User: A tyrosine sits among methionines, phenylalanines and threonines in a helical site on a CBS domain-containing protein from Bacilli. I have that target and a 75-residue minibinder.

Target: MELTKRQETIIDIVKSHGPITGERIAEMLSLTRATLRPDLSILTMAGFVEARPRVGYFYSGKKNADLFGDVLSRMRISDYQSVPIAVQETISVYDATVTMFMEDVGSLIVLKERYLQGVVSRKDLLKVAIGGGNIHEIPVNLAMTRLPNVVTVSSEASLYDAAVLMMRHQVDSLPVIPTKSAAGTNVEVVGRVSKTTITRAFVELGQYREV

Starting binder: MARDFTPEELRELERSFWRLMEALFLLANLLAKPDGDFTPEEEEEYERLLRRFRREMAEFYRAFREARRAARRRR

Predicted complex (target, then binder):
């Protein structure tokens, strides 16, 4: 999704002077309408501009999408993360359920000592409960999503990176890990980031912005 | 800050924000496809996703403005 410099200029013109005709855009750039037709077609198809009969080109919602991405990309996870909510891998499914309720979270980080072993969700605990086993005796490490299938995020990554991972992997929270870990070593969790974390961060920034 | 909002206001804002993020994610995925012209089906999907994104954007900022006004009145 790489734009040419001319295409970026066209977007700026439409943003500043929209609604505007293709003929007027061509005039402003000292080009012909025919020369611009491929660029306007690409920008329309990509959603940067919208063409309407008798009116011309409007700036579309793509610029607004880039604004959200830019804002969230500048917000570091290390600045917004919360304390990890974690349990040891040997606790029962019952005790994990109680902890999840008491902490008001939808998932728990599962550790062995200090080291990440997995993540257990409300759905994971429900699957075990439906299975009919004694949830007071089943350890949480039998219910959890295990490494290497755990989705994590670096403390140096952005809130945008976290949001993409949450959407892609259909999870509501992520363990935060240090950016560098020695190969073949256990990983410590340094934080937690959730959909609520990202929403609060964006809303707080928006309170200081004009309209 | 976000603490100026009631829990109910924050839940509504979060739901609206993540509908908007979903619309953005789907649109970005479509736009990241490899080189080539959109098929007619892809062009129609693009237009639908763009309308959804614009609608969700407007809804989020409306909800946000309403929550900010309510919070200011409580001061």
């Amino acid at each position: 999704m790489e734009l040419t410099k001319r295409q970026e200029t066209i977007i700026d013109i439409v943003k500043s002077h929209g609604p505007i005709t293709g003929e007027r855009i061509a005039e402003m750039l000292s080009l012909t309408r025919a020369t611009l037709r491929p660029d306007l077609s690409i920008l329309t198809m990509a959603g940067f501009v919208e063409a309407r009969p008798r009116v011309g080109y409007f700036y579309s919602g793509k610029k607004n999408a880039d604004l959200f991405g830019d804002v969230l990309s500048r917000m570091r996870i290390s600045d917004y993360q919360s304390v990890p909510i974690a349990v040891q891998e040997t606790i029962s499914v019952y005790d994990a359920t109680v902890t999840m309720f008491m902490e008001d979270v939808g998932s728990l980080i599962v550790l062995k000592e200090r080291y990440l072993q997995g993540v257990v969700s409300r759905k994971d605990l429900l699957k075990v409960a439906i299975g009919g086993g004694n949830i007071h005796e089943i350890p949480v490490n039998l219910a959890m999503t295990r490494l290497p299938n755990v989705v994590t995020v670096s403390s140096e990554a952005s809130l945008y990176d976290a949001a993409v991972l949450m959407m892609r992997h259909q999870v509501d929270s992520l363990p935060v890990i240090p950016t560098k870990s020695a190969a073949g070593t256990n990983v410590e969790v340094v934080g937690r980031v959730s959909k609520t974390t990202i929403t609060r961060a964006f809303v707080e920034l928006g309170q200081y912005r004009e309209v | 800050m976000a603490r100026d909002f009631t829990p109910e206001e924050l839940r509504e804002l979060e739901r609206s924000f993540w509908r908007l993020m979903e619309a953005l994610f789907l649109l970005a995925n479509l736009l990241a496809k490899p080189d080539g012209d959109f098929t007619p089906e892809e062009e129609e999907e693009y237009e639908r996703l763009l309308r959804r994104f614009r609608r969700e954007m407007a809804e989020f900022y409306r909800a946000f403005r309403e929550a900010r006004r309510a919070a200011r009145r409580r001061r």

Advisor: All structures and binding outcomes here are computed predictions, not measurements. Each variant is compared with the template, the best design so far. Substitutions are always in the binder.

User: Does F17V improve affinity?

Advisor: No, predicted affinity drops sharply. F17, in the binder's first helix, lies against target I198, T199 and F202. With valine, no reliable bound arrangement emerges, which suggests this largely hydrophobic patch needs a bigger side chain.

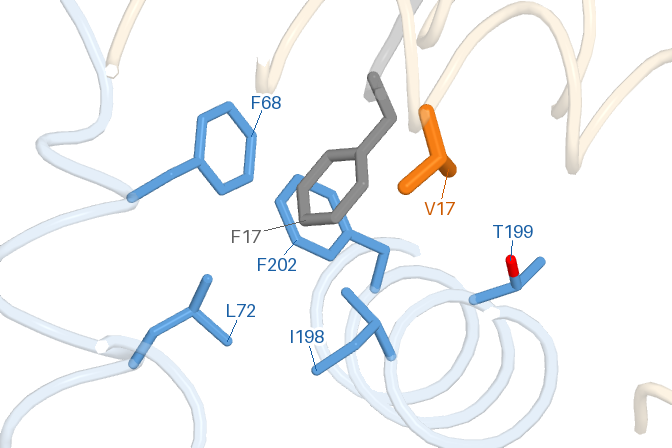
F17V near target I198, T199 and F202, with the old side chain gray, the new one orange and target residues blue. These views use one predicted model apiece and draw its polar contacts as dashes; the text goes by what most predictions agree on, which may be fewer bonds.

User: Would the A2L variant bind less well than the template?

Advisor: No, it is predicted to bind about as well. In the binder's opening loop, alanine touches target E204. Leucine also reaches R200 and V203 as the binder repositions, but the wider contact brings no clear benefit.

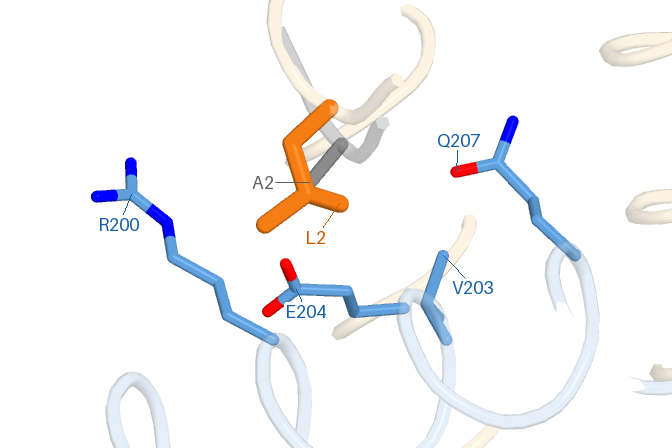
A2L near target R200, V203 and E204, with the old binder overlaid on the new pose.

User: How does E14D alter the interaction?

Advisor: The modelled interaction is greatly diminished. Binder E14 hydrogen-bonds to target T196 and rests against both T196 and T199. The shorter aspartate hydrogen-bonds to both but loses the packing against T196, while binder F25 loses target R168. Glutamate's reach may matter, though these contacts hardly explain so large a drop.

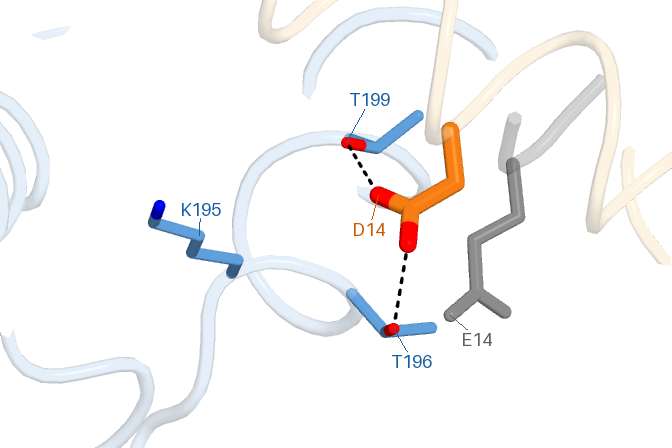
E14D beside target K195, T196 and T199.

User: What does E22A do to the strength of the complex?

Advisor: Nothing notable is predicted. Binder E22 leans on target M167, which alanine only grazes, so that contact seems dispensable.

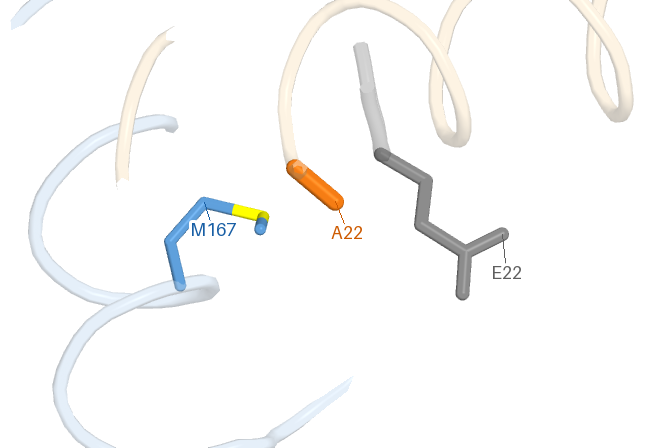
E22A beside target M167.

User: Is W18E/L50N expected to keep, gain or lose binding?

Advisor: It is likely to lose a great deal, and no credible complex emerges. Binder W18 nestles among target A163, M167, K195 and I198, hydrogen-bonding to T199 and the K195 backbone. Replacing its ring with a charge in greasy surroundings is the obvious suspect. However, L50, in the second helix, has no consistent target contact yet could support the binder's fold, so the blame cannot be assigned.

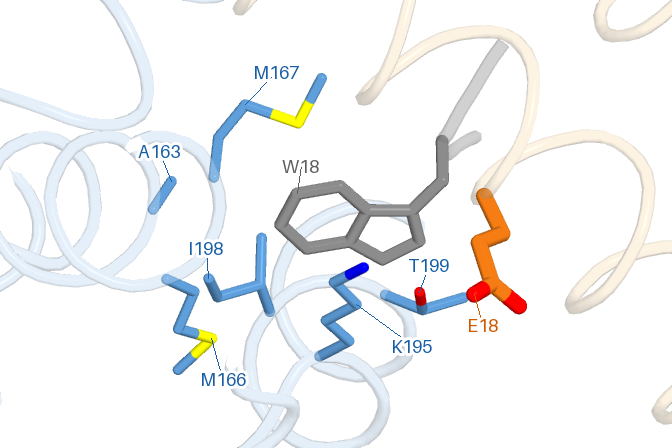
W18E among target A163, M167, K195, I198 and T199.

User: Is Y61V enhancing, neutral or detrimental?

Advisor: Neutral, by prediction. Binder Y61 only brushes target F202, and valine makes no lasting contact, so the ring appears peripheral.

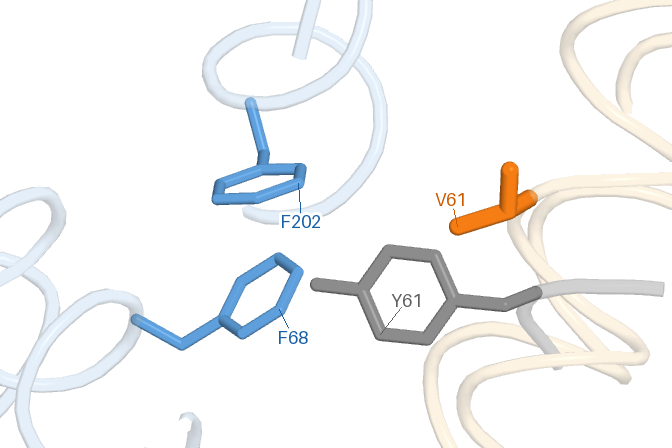
Y61V near target F68 and F202.

User: Does M1Y/F38W/Y61L improve affinity?

Advisor: No, predicted affinity is steady. Binder M1 touches target E204 and Y208, contacts that tyrosine gives up as the binder settles differently. Neither W38 nor L61 engages the target consistently, which fits these positions contributing little.

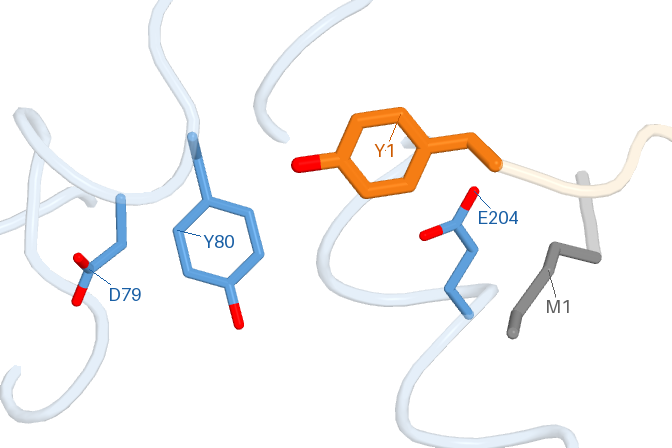
M1Y near target D79, Y80 and E204, with the old binder overlaid on the new pose.

User: Would E22D bind less well than the template?

Advisor: Yes, less well in the prediction. Aspartate scarcely reaches target M167, but the same is true of the harmless alanine, so that loss is an unlikely cause. The binder moves and picks up contacts elsewhere, to no avail. Aspartate's poor fit in helices is one possible explanation.

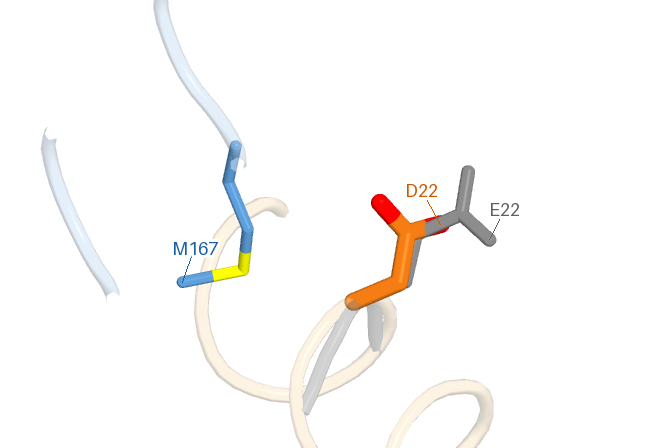
E22D beside target M167, with the old binder overlaid on the new pose.

User: How does F64L alter the interaction?

Advisor: The predicted interaction is enhanced, and this variant becomes the template. F64, in the second helix, touches target V203, G206 and Q207, whereas leucine keeps only V203. The binder reseats, bringing its F60 against V203 and letting its R68 hydrogen-bond to that residue's backbone. The smaller side chain may allow a better overall fit.

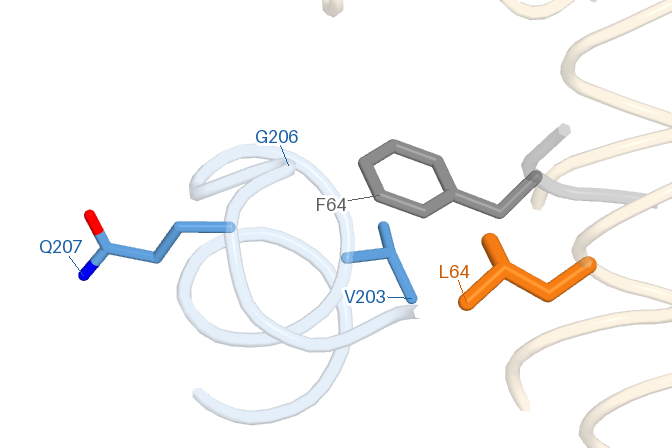
F64L beside target V203, G206 and Q207.

User: What does M1S/L24R/F25I do to the strength of the complex?

Advisor: It is predicted to strengthen it, and all three substitutions pass into the template. Binder position 24 trades leucine's contact with target F68 for arginine's contact with M45 and salt bridge to D66. At 25, phenylalanine touches target M167 and R168, while isoleucine fits against Y160, A163, V164 and M167, a hydrophobic patch that plausibly suits it. Binder S1 just skims target E204.

The binder also moves, gaining a backbone hydrogen bond from its A2 to target E204 and losing the new F60 and R68 contacts with target V203. No single substitution can take the credit.

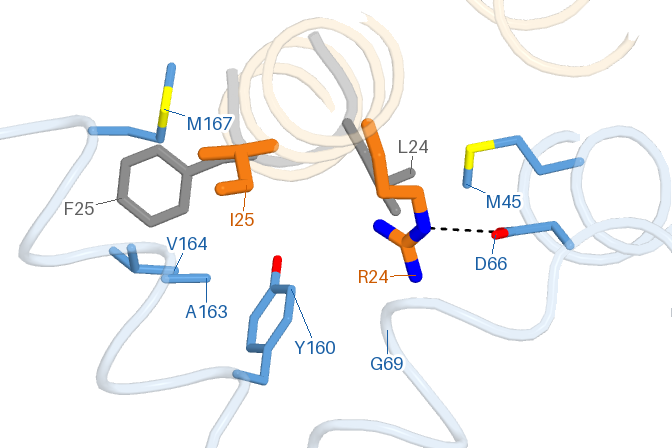
F25I and L24R near target M45, D66, Y160, V164 and M167.

User: Is F17Y/I25V expected to keep, gain or lose binding?

Advisor: It is likely to lose binding heavily. Binder Y17 keeps target F68, I198 and F202 but loses T199. V25 gives up target Y160, A163 and V164 and hardly reaches M167. Binder M21 also loses target L72 and A163. A poorly accommodated hydroxyl, an underfilled patch or both could be responsible.

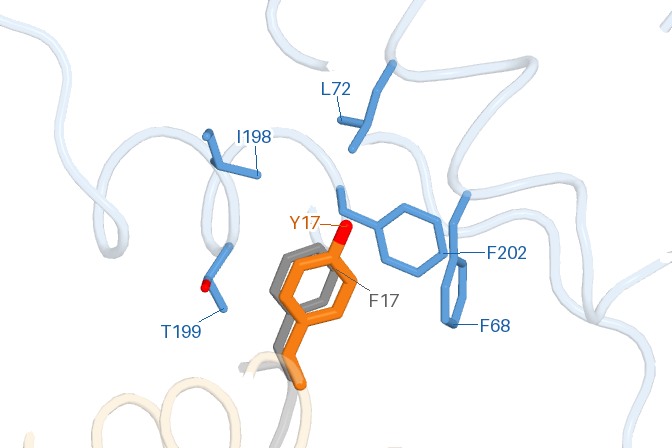
F17Y among target F68, L72, I198, T199 and F202.

User: Is R3Q/F17V/D37S enhancing, neutral or detrimental?

Advisor: Detrimental, by prediction. Binder V17 retains target T199 and F202 but loses F68 and I198, while binder loop positions 3 and 37 make at most glancing contacts before or after. Since F17V alone harms the starting design, it is the likeliest cause here.

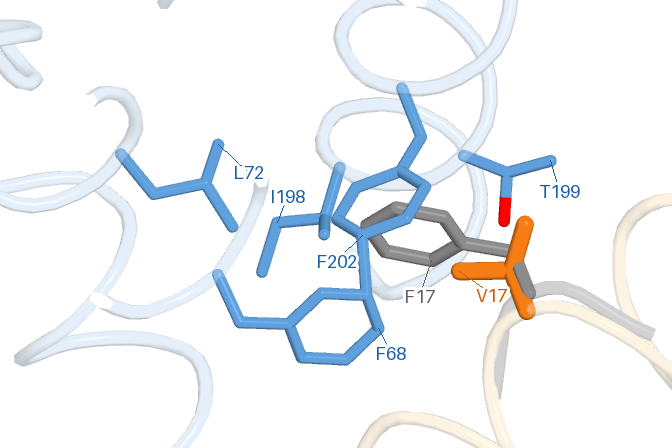
F17V among target F68, L72, I198, T199 and F202.

User: Does A2V/R24Y improve affinity?

Advisor: Yes, predicted affinity improves, making this the template. Binder V2 keeps alanine's contacts with target R200 and E204, including the backbone hydrogen bond, and adds V203. Binder Y24 gives up target M45 and the D66 salt bridge to lie against F68, G69 and Y160. An aromatic ring plausibly suits those neighbors, but the substitutions arrive together and the binder repositions, so their shares are unknown.

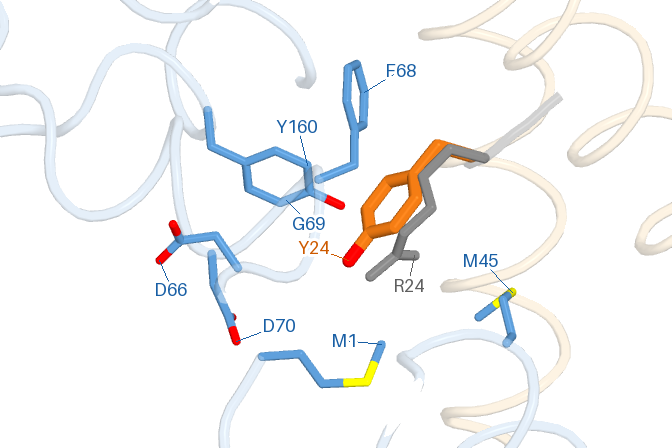
R24Y near target M45, D66, F68, G69 and Y160.

User: Would E14A/F60H bind less well than the template?

Advisor: Yes, it is predicted to bind far less well. Binder A14 keeps target T199 but loses both the hydrogen bond and the packing with T196. Binder F60 covers target F202 and V203, which the more polar histidine fails to hold. Either loss could matter.

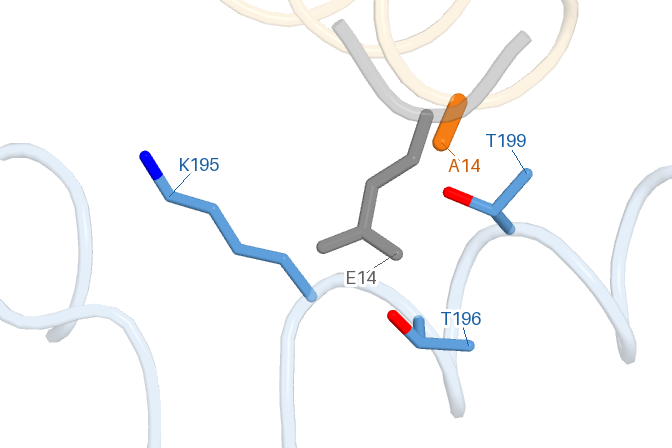
E14A beside target K195, T196 and T199.

User: How does F17M/L20K alter the interaction?

Advisor: The modelled interaction is diminished. Binder M17 keeps target F68, T199 and F202 but loses I198. Binder K20 retains leucine's contact with target F68 and adds a salt bridge to D66, with the binder reorienting. Losing the ring or placing a charge beside F68 may outweigh that bridge.

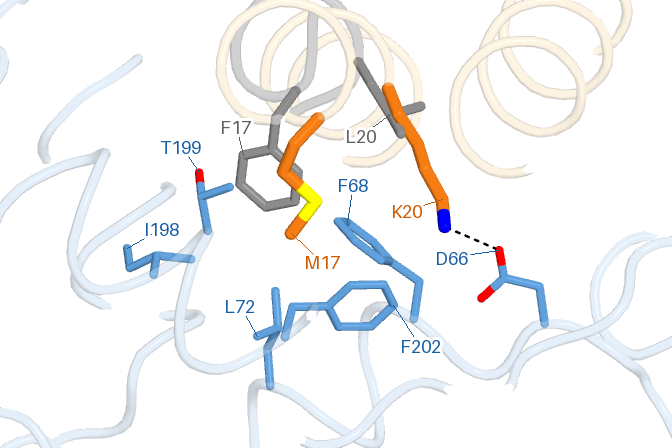
F17M and L20K near target D66, F68, I198 and F202.

User: Which design is best overall, and what does this target want?

Advisor: The best carries M1S/A2V/L24Y/F25I/F64L. It is predicted to bind far better than the start, with a confidently modelled interface.

Final binder: SVRDFTPEELRELERSFWRLMEAYILLANLLAKPDGDFTPEEEEEYERLLRRFRREMAEFYRALREARRAARRRR

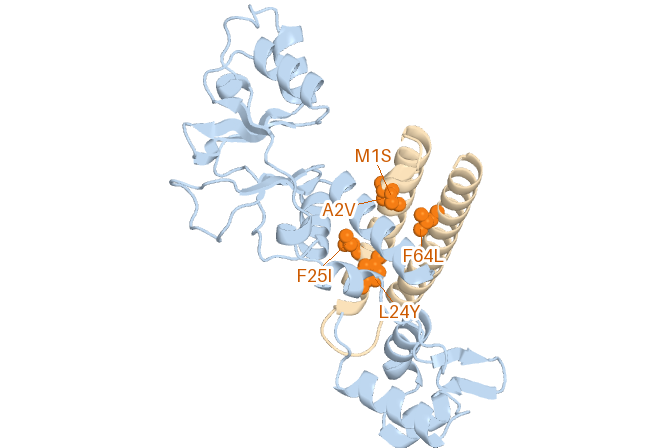
The final complex, with the target pale blue, the binder pale orange and side chains that differ from the start as orange spheres.

The predictions favor a hydrophobic face on the binder's first helix. It centers on F17 against target F68, I198, T199 and F202, and on W18 between target M167 and I198, hydrogen-bonded to T199 and the K195 backbone. Beside them, binder E14 reaches target T196, and binder L20 and M21 cover target F68.

With less certainty, because these positions change only in combination, the predictions favor tyrosine at binder 24 against target F68 and Y160, isoleucine at 25 against target Y160, V164 and M167, and phenylalanine at 60 over target F202 and V203. Leucine is preferred to phenylalanine at binder 64, although it ends up without a firm target contact. Binder positions 1, 38 and 61 appear tolerant.

The predictions argue against valine at binder 17 and aspartate at 14 or 22, and every variant replacing F17, W18 or E14 fares worse. Added salt bridges and hydrogen bonds do not reliably help, so filling the target's hydrophobic patches looks like the better guide.